Target, a DUF3617 family protein from Alphaproteobacteria: MSLNTIASAVLAAIAITVPAKAATFLDGAYGSKEGCTYAKTGESSGADDFLLLNDEGVTTSVSACEFKGAAKKTANGFTIKAQCDAEGEKGPEDTATLTKSAKGYTVSFTDGTRLGPMPKCR

Starting minibinder: MDREFRRFEIIIRFNIQKIKRLIRELRKGTGGGDNDKIASKIYRIIKRLLKFLRKKLDRAKDDRIKRIILEALNELYELYYEFVEIVLRR

A model of the two together, with the target as the first chain:
């Protein structure tokens, strides 16, 4: 009887620990008009700028940054580990700082790169 | 599909659509310096996307991902030929 219970608990623990992706921490998607249109429809028109921020990362017309691990809440938003691929070149892990303002979120990296502000997608 | 590759597909789709829009603008023929700026932009985006796609093709492990990348490369070459034809006609 007790060994069956232990085996069931192990399977449940394995299922809980399987995901290696960032947890949900945003209240939806943020982006440019083009990025928000993509988030809604899955289509891209090729209009001026592409910016899309969600729980999985931040994407521009030339780079994709994947968020990793848990976001840490800050006074003005979050910090989270990120790894960016720019023009097909994968860079080292960095820390992304997400700062909320009246205009939405701005994402900043340790090298001084700033993306946004990105308004909330409707 | 891989989360990383999904964001990568966003980049591919957006840039292909941007090239198409810029080619349409070039075909309309606004004249003067605007056409030169549009042509330069088309060329830069094509070169950058080619480099991006070639690097991703080298690292692709999945035949499905390879096929998507190869289809994008083929479409990009078609756009490049269209672009060159427009430039040479002028």
């Amino acid at each position: 009887m007790s060994l069956n219970t232990i085996a069931s608990a192990v399977l449940a623990a394995i299922a809980i620990t399987v995901p290696a992706k960032a947890a949900t921490f945003l209240d939806g998607a943020y982006g440019s008009k083009e990025g928000c249109t993509y988030a809604k429809t899955g289509e891209s028109s090729g209009a001026d700028d592409f910016l899309l921020l969600n729980d999985e990362g931040v994407t521009t017309s030339v780079s994709a940054c994947e968020f990793k691990g848990a976001a840490k809440k800050t006074a003005n938003g979050f910090t989270i580990k990120a790894q960016c691929d720019a023009e097909g070149e994968k860079g080292p892990e960095d820390t992304a700082t997400l700062t909320k303002s009246a205009k939405g979120y701005t994402v900043s990296f340790t090298d001084g790169t700033r993306l946004g502000p990105m308004p909330k997608c409707r | 599909m891989d989360r990383e590759f999904r964001r990568f597909e966003i980049i591919i789709r957006f840039n292909i659509q941007k090239i198409k829009r810029l080619i349409r603008e070039l075909r309309k023929g606004t004249g003067g310096g605007d056409n030169d700026k549009i042509a330069s932009k088309i060329y830069r985006i094509i070169k950058r996307l080619l480099k991006f796609l070639r690097k991703k093709l080298d690292r692709a492990k999945d035949d499905r991902i390879k096929r998507i990348i190869l289809e994008a490369l083929n479409e990009l070459y078609e756009l490049y030929y269209e672009f060159v034809e427009i430039v040479l006609r002028r």

All structures and binding outcomes described here were predicted by computation, and none was measured in an assay.

## Round 1

With leucine in place of Arg7, valine in place of Ile11 and valine in place of Gln17, all in the binder's first helix, predicted affinity rose. Leu7 gave up arginine's salt bridge and hydrogen bond to the target's Glu56 but still packed against Glu56 and Glu66. Val11 only grazed the target around Ser61 and Ser63, while Val17 kept contact with Ser45. These reduced contacts did not explain the gain, and no substitution could be credited alone. All three were carried forward.

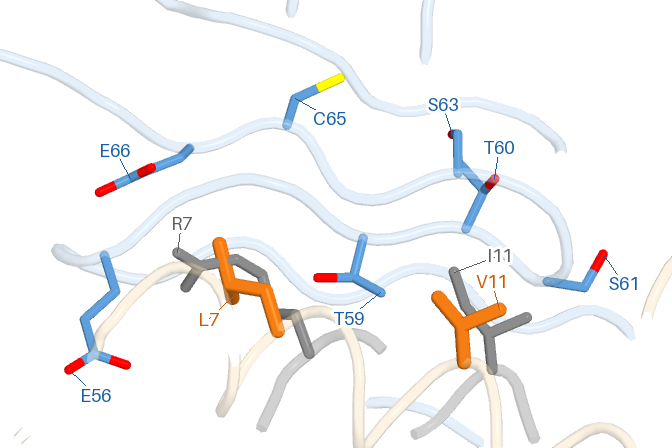
Leucine in place of Arg7 and valine in place of Ile11 near the target's Glu56, Ser61, Ser63 and Glu66, with old side chains gray, new ones orange and target residues blue. Only one of the repeated predictions is pictured each time, with dashes for its possible hydrogen bonds; the text counts only contacts that most of the models share.

## Round 2

Valine in place of Leu76, in the binder's third helix, left predicted affinity about level with the best design so far. Neither side chain touched the target consistently, which probably explains the indifference. Leu76 stayed.

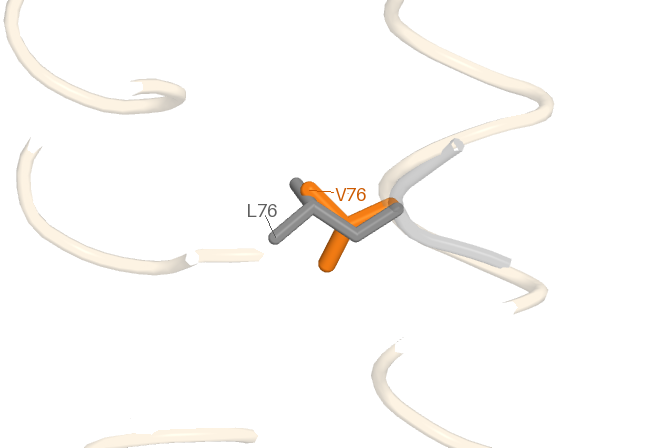
Valine in place of Leu76, with no target residue near enough to draw.

## Round 3

The binder's first helix received glutamine in place of Arg3, valine in place of Ile10 and alanine in place of Val11, and the modelled interface deteriorated sharply. No reliable pose emerged. Ile10 had rested on the target's Tyr38, Phe50 and Thr59, and Arg3 on Glu56 and Glu66. Shorter side chains may have left these surfaces poorly covered, though the cause was not isolated. The set was discarded.

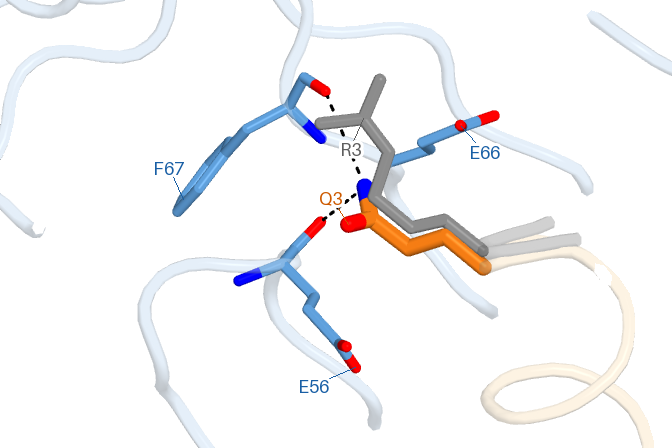
Glutamine in place of Arg3 near the target's Glu56, Glu66 and Phe67.

## Round 4

Tyrosine in place of both Leu7 and Phe14 in the binder made predicted affinity fall steeply. Tyr7 hydrogen-bonded to the target backbone at Glu56 and Gly57. Tyr14 kept phenylalanine's packing on the target's Glu34, Gly46, Phe50 and Ser61 and added a bond to the Asp48 backbone. The contacts did not explain the loss, although burying hydroxyl groups can cost more than their hydrogen bonds repay. Neither was kept.

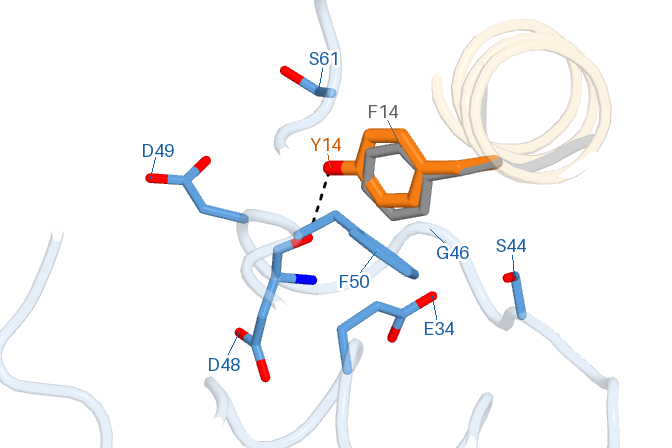
Tyrosine in place of Phe14 near the target's Asp48, Phe50 and Ser61, with the old binder laid onto the new pose.

## Round 5

Predicted affinity barely moved with leucine in place of the binder's Ile10, alanine in place of Arg21 and glutamate in place of Lys55. Leu10 held the target's Tyr38 and Thr59 but lost Phe50. Ala21 lost the target's Gly46 and Ala47, and Glu55, in the second helix, kept Gly88 but not Glu89. New packing of the binder's Phe14 and Val17 on the target's Tyr38 may have compensated. The best design so far was unchanged.

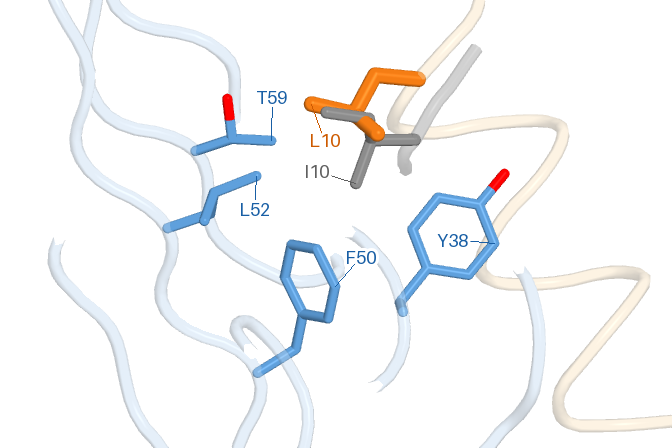
Leucine in place of Ile10 beside the target's Tyr38, Phe50 and Thr59.

## Round 6

When the binder took tyrosine in place of Arg6, histidine in place of Arg13 and glutamine in place of Phe14, the modelled interface deteriorated. Salt bridges from positions 6 and 13 to the target's Glu56 and Glu43 gave way to packing and new hydrogen bonds. Gln14 bonded to the target backbone at Thr60 and Ser61 but lost Glu34 and Gly46. A polar amide may be a poor neighbour for the target's Phe50. All three were dropped.

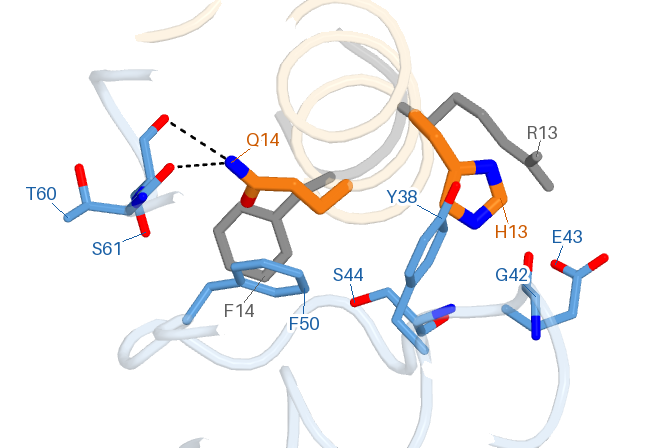
Glutamine in place of Phe14 and histidine in place of Arg13 near the target's Tyr38, Glu43, Phe50 and Ser61.

## Round 7

Leucine in place of the binder's Phe14, together with glycine in place of Lys56, lowered predicted affinity. Leu14 reached only the target's Phe50. Gly56 lost the salt bridge to the target's Asp85, and glycine also tends to loosen helices. Either substitution could have been responsible, and neither was retained.

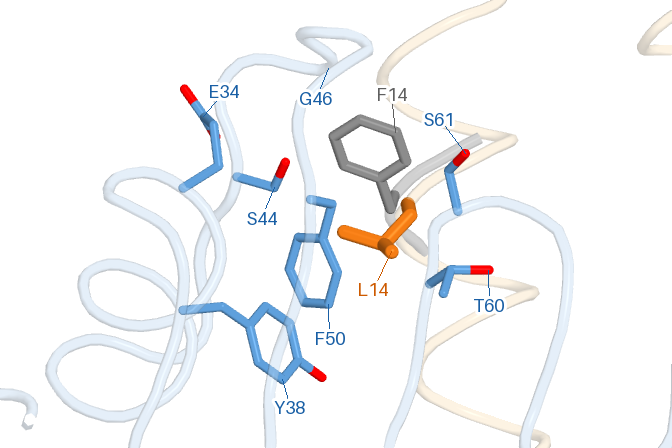
Leucine in place of Phe14 near the target's Glu34, Gly46, Phe50 and Ser61.

## Round 8

With isoleucine in place of Arg21, in the binder's first helix, predicted affinity fell a long way. Arginine had lain against the target's Gly46 and Ala47, whereas isoleucine merely brushed the loop from Ser44 to Gly46. Alanine had lost the same packing in round 5 without a net penalty, so isoleucine's branched shape may have been the problem, or that round's other substitutions masked the cost. Arg21 stayed.

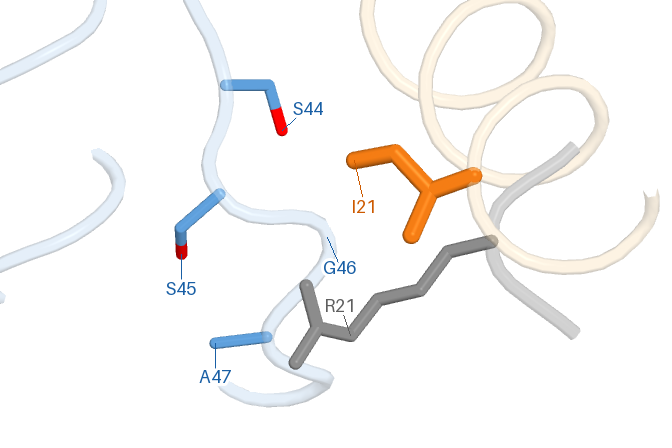
Isoleucine in place of Arg21 beside the target's Ser44, Ser45, Gly46 and Ala47.

## Round 9

Leucine in place of the binder's Arg13 made little difference to the modelled interface. A hydrogen bond to the target's Gly42 backbone and a salt bridge to Glu43 were exchanged for packing on Tyr38. Salt bridges also appeared from the binder's Lys18 and Lys51 to the target's Asp49 and Glu87. Gains and losses apparently balanced, and Arg13 remained.

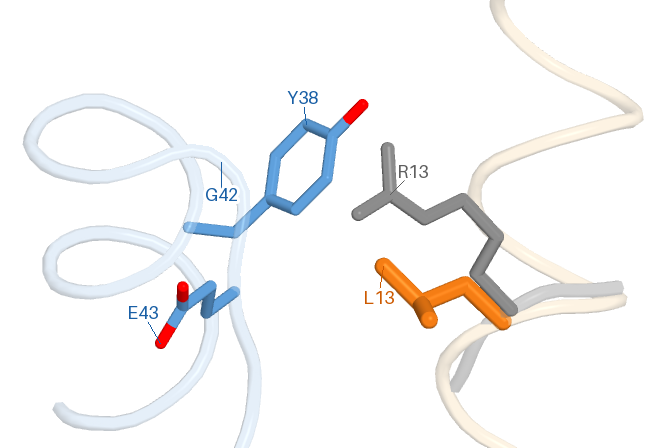
Leucine in place of Arg13 near the target's Tyr38, Gly42 and Glu43.

## Round 10

Tyrosine in place of Arg6 and arginine in place of Phe14 in the binder sent predicted affinity far down, leaving no trustworthy pose. Tyr6 had been compatible with a defined pose in round 6, so suspicion fell on Arg14, which put a charge where a nonpolar ring had met the target's Phe50. The pair was rejected.

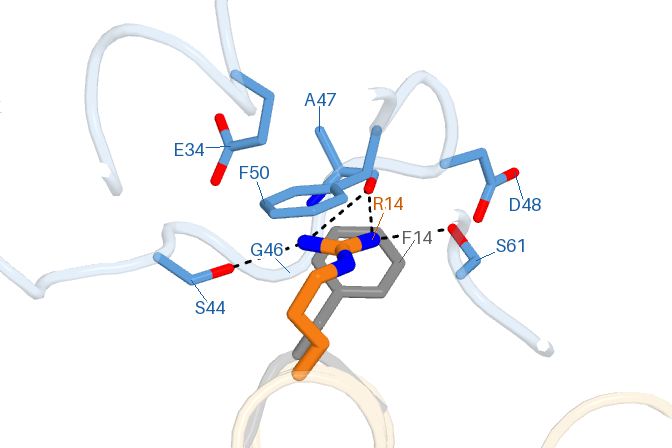
Arginine in place of Phe14 near the target's Glu34, Asp48, Phe50 and Ser61.

## Round 11

With isoleucine in place of the binder's Phe14, predicted affinity held roughly steady. Ile14 kept the target's Phe50 and Ser61, trading Glu34 and Gly46 for Tyr38 and Ser44. An aromatic ring therefore seemed unnecessary, provided a nonpolar side chain covered enough of the patch. Phe14 stayed in the best design so far.

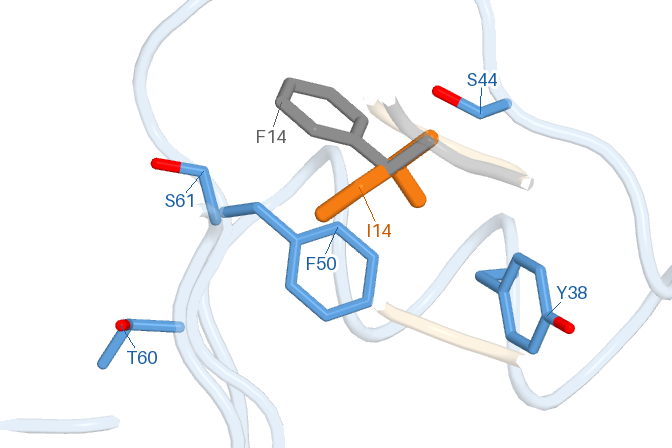
Isoleucine in place of Phe14 near the target's Tyr38, Ser44, Phe50 and Ser61, with the old binder laid onto the new pose.

## Round 12

The modelled interface deteriorated severely with asparagine in place of each of the binder's Arg3, Arg6 and Lys55. No pose was dependable enough to read. The original residues had met the target's Glu56, Glu66 and Glu89, and short, neutral asparagine probably suited these acidic surroundings less well. It is also a weak helix former. None was kept.

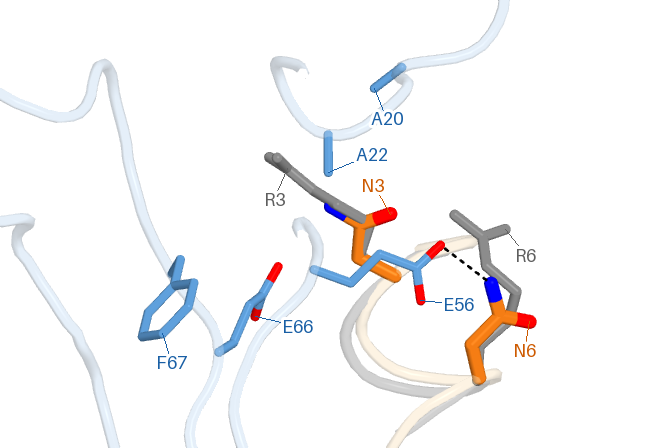
Asparagine in place of Arg3 and Arg6 near the target's Glu56 and Glu66.

## Round 13

Valine in place of Arg3 and alanine in place of Glu4, at the start of the binder's first helix, raised predicted affinity. Val3 packed on the target's Glu56 and Glu66 as arginine had. Glu4 had formed a salt bridge with the target's Lys90 but also sat close to the like charges of Glu66 and Asp85, whereas Ala4 just grazed Glu66. Relief of that repulsion was a plausible cause, though untested alone. Both were carried forward.

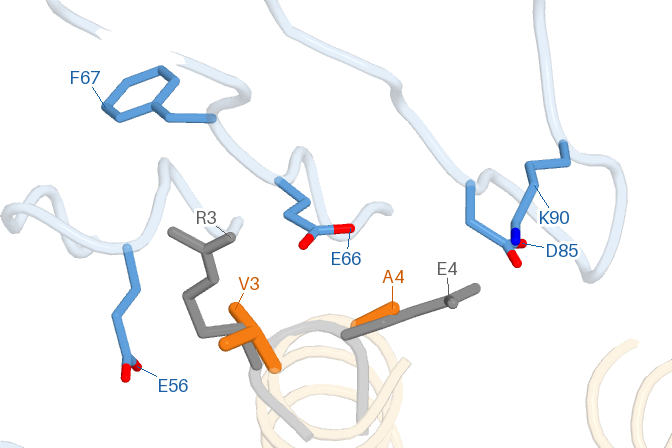
Valine in place of Arg3 and alanine in place of Glu4 near the target's Glu56, Glu66, Asp85 and Lys90.

## Round 14

Given asparagine in place of Phe14, leucine in place of Lys18 and glycine in place of Lys55, the binder fell in predicted affinity. Asn14 hydrogen-bonded to the target's Ser44 and Ala47 but lost Glu34 and Ser61. Leu18 packed on the target's Gly46 and Asp48, while Gly55 lost the salt bridge to Glu89. The new contacts apparently could not offset the losses, and the set was dropped.

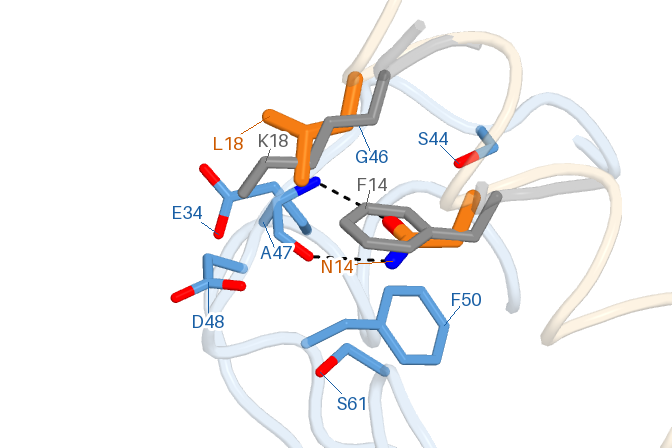
Asparagine in place of Phe14 and leucine in place of Lys18 near the target's Ser44, Gly46, Asp48 and Phe50.

## Round 15

Isoleucine in place of Phe8, in the binder's first helix, improved the modelled interface. Phenylalanine had hardly reached the target's Ala64, whereas isoleucine packed against Asp85. The binder's Lys56 also gained contact with the target's Gly88, suggesting that the smaller side chain let the second helix settle better. Ile8 joined the best design so far.

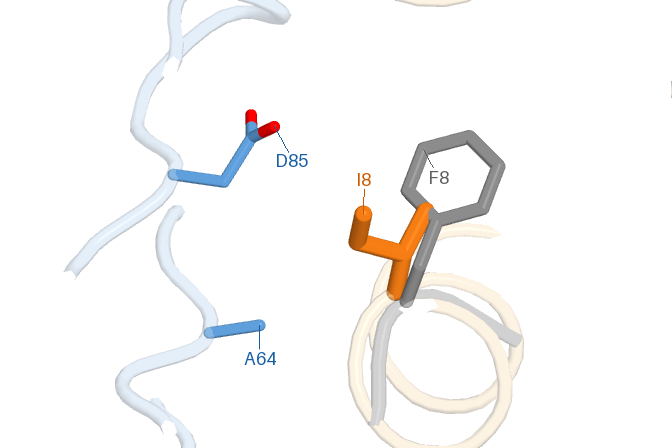
Isoleucine in place of Phe8 near the target's Ala64 and Asp85.

## Round 16

Isoleucine in place of the binder's Arg6, lysine in place of Ile8 and alanine in place of Lys18 brought a large fall in predicted affinity. Ile6 lost the salt bridge to the target's Glu56 and made no lasting contact. Lys8 gained a salt bridge to the target's Asp85 and Ala18 packed on Gly46, but these were evidently not enough. None was retained.

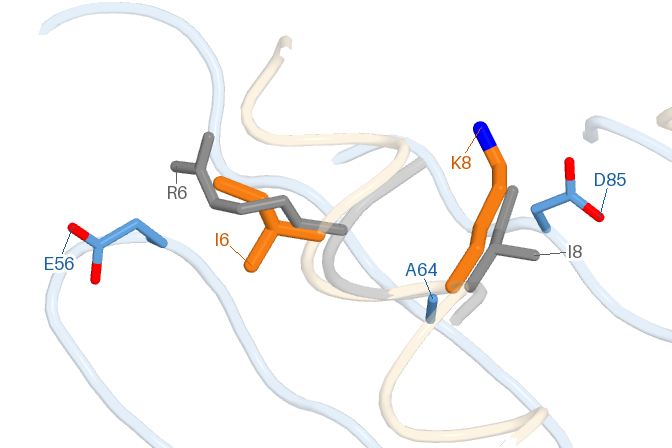
Lysine in place of Ile8 and isoleucine in place of Arg6 near the target's Glu56, Ala64 and Asp85.

## The best design

The overall best came from round 15, carrying Val3, Ala4, Leu7, Ile8, Val11 and Val17. Its interface was confidently modelled, and its predicted affinity was far above that of the starting binder.

Final sequence: MDVAFRLIEIVIRFNIVKIKRLIRELRKGTGGGDNDKIASKIYRIIKRLLKFLRKKLDRAKDDRIKRIILEALNELYELYYEFVEIVLRR

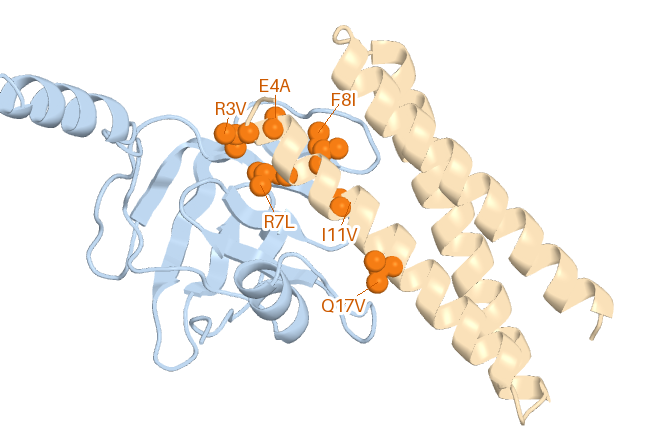
The whole final complex, with the target pale blue, the binder pale orange and side chains that differ from the start as orange spheres.

## What the target wants

The predictions favored a helix with nonpolar side chains at binder positions 10 and 14, covering the target's Tyr38, Phe50, Thr59 and Ser61. Phenylalanine or isoleucine served at 14. Compact aliphatic residues suited positions 3, 7, 8, 11 and 17, with a small neutral one at 4, although only Ile8 was tested alone.

Around this core, the favored design paired the binder's Arg6 with the target's Glu56, and its second-helix Lys55, Lys56 and Arg59 with the target's Glu89 and Asp85. Every variant lacking Arg6 fared worse, always alongside other substitutions, while positions 13 and 55 were more forgiving.

The predictions argued against isoleucine at 21 and, less directly, against polar or charged residues at 14, an acid at 4 and glycine in the second helix. Extra hydrogen bonds or salt bridges did not by themselves ensure higher predicted affinity.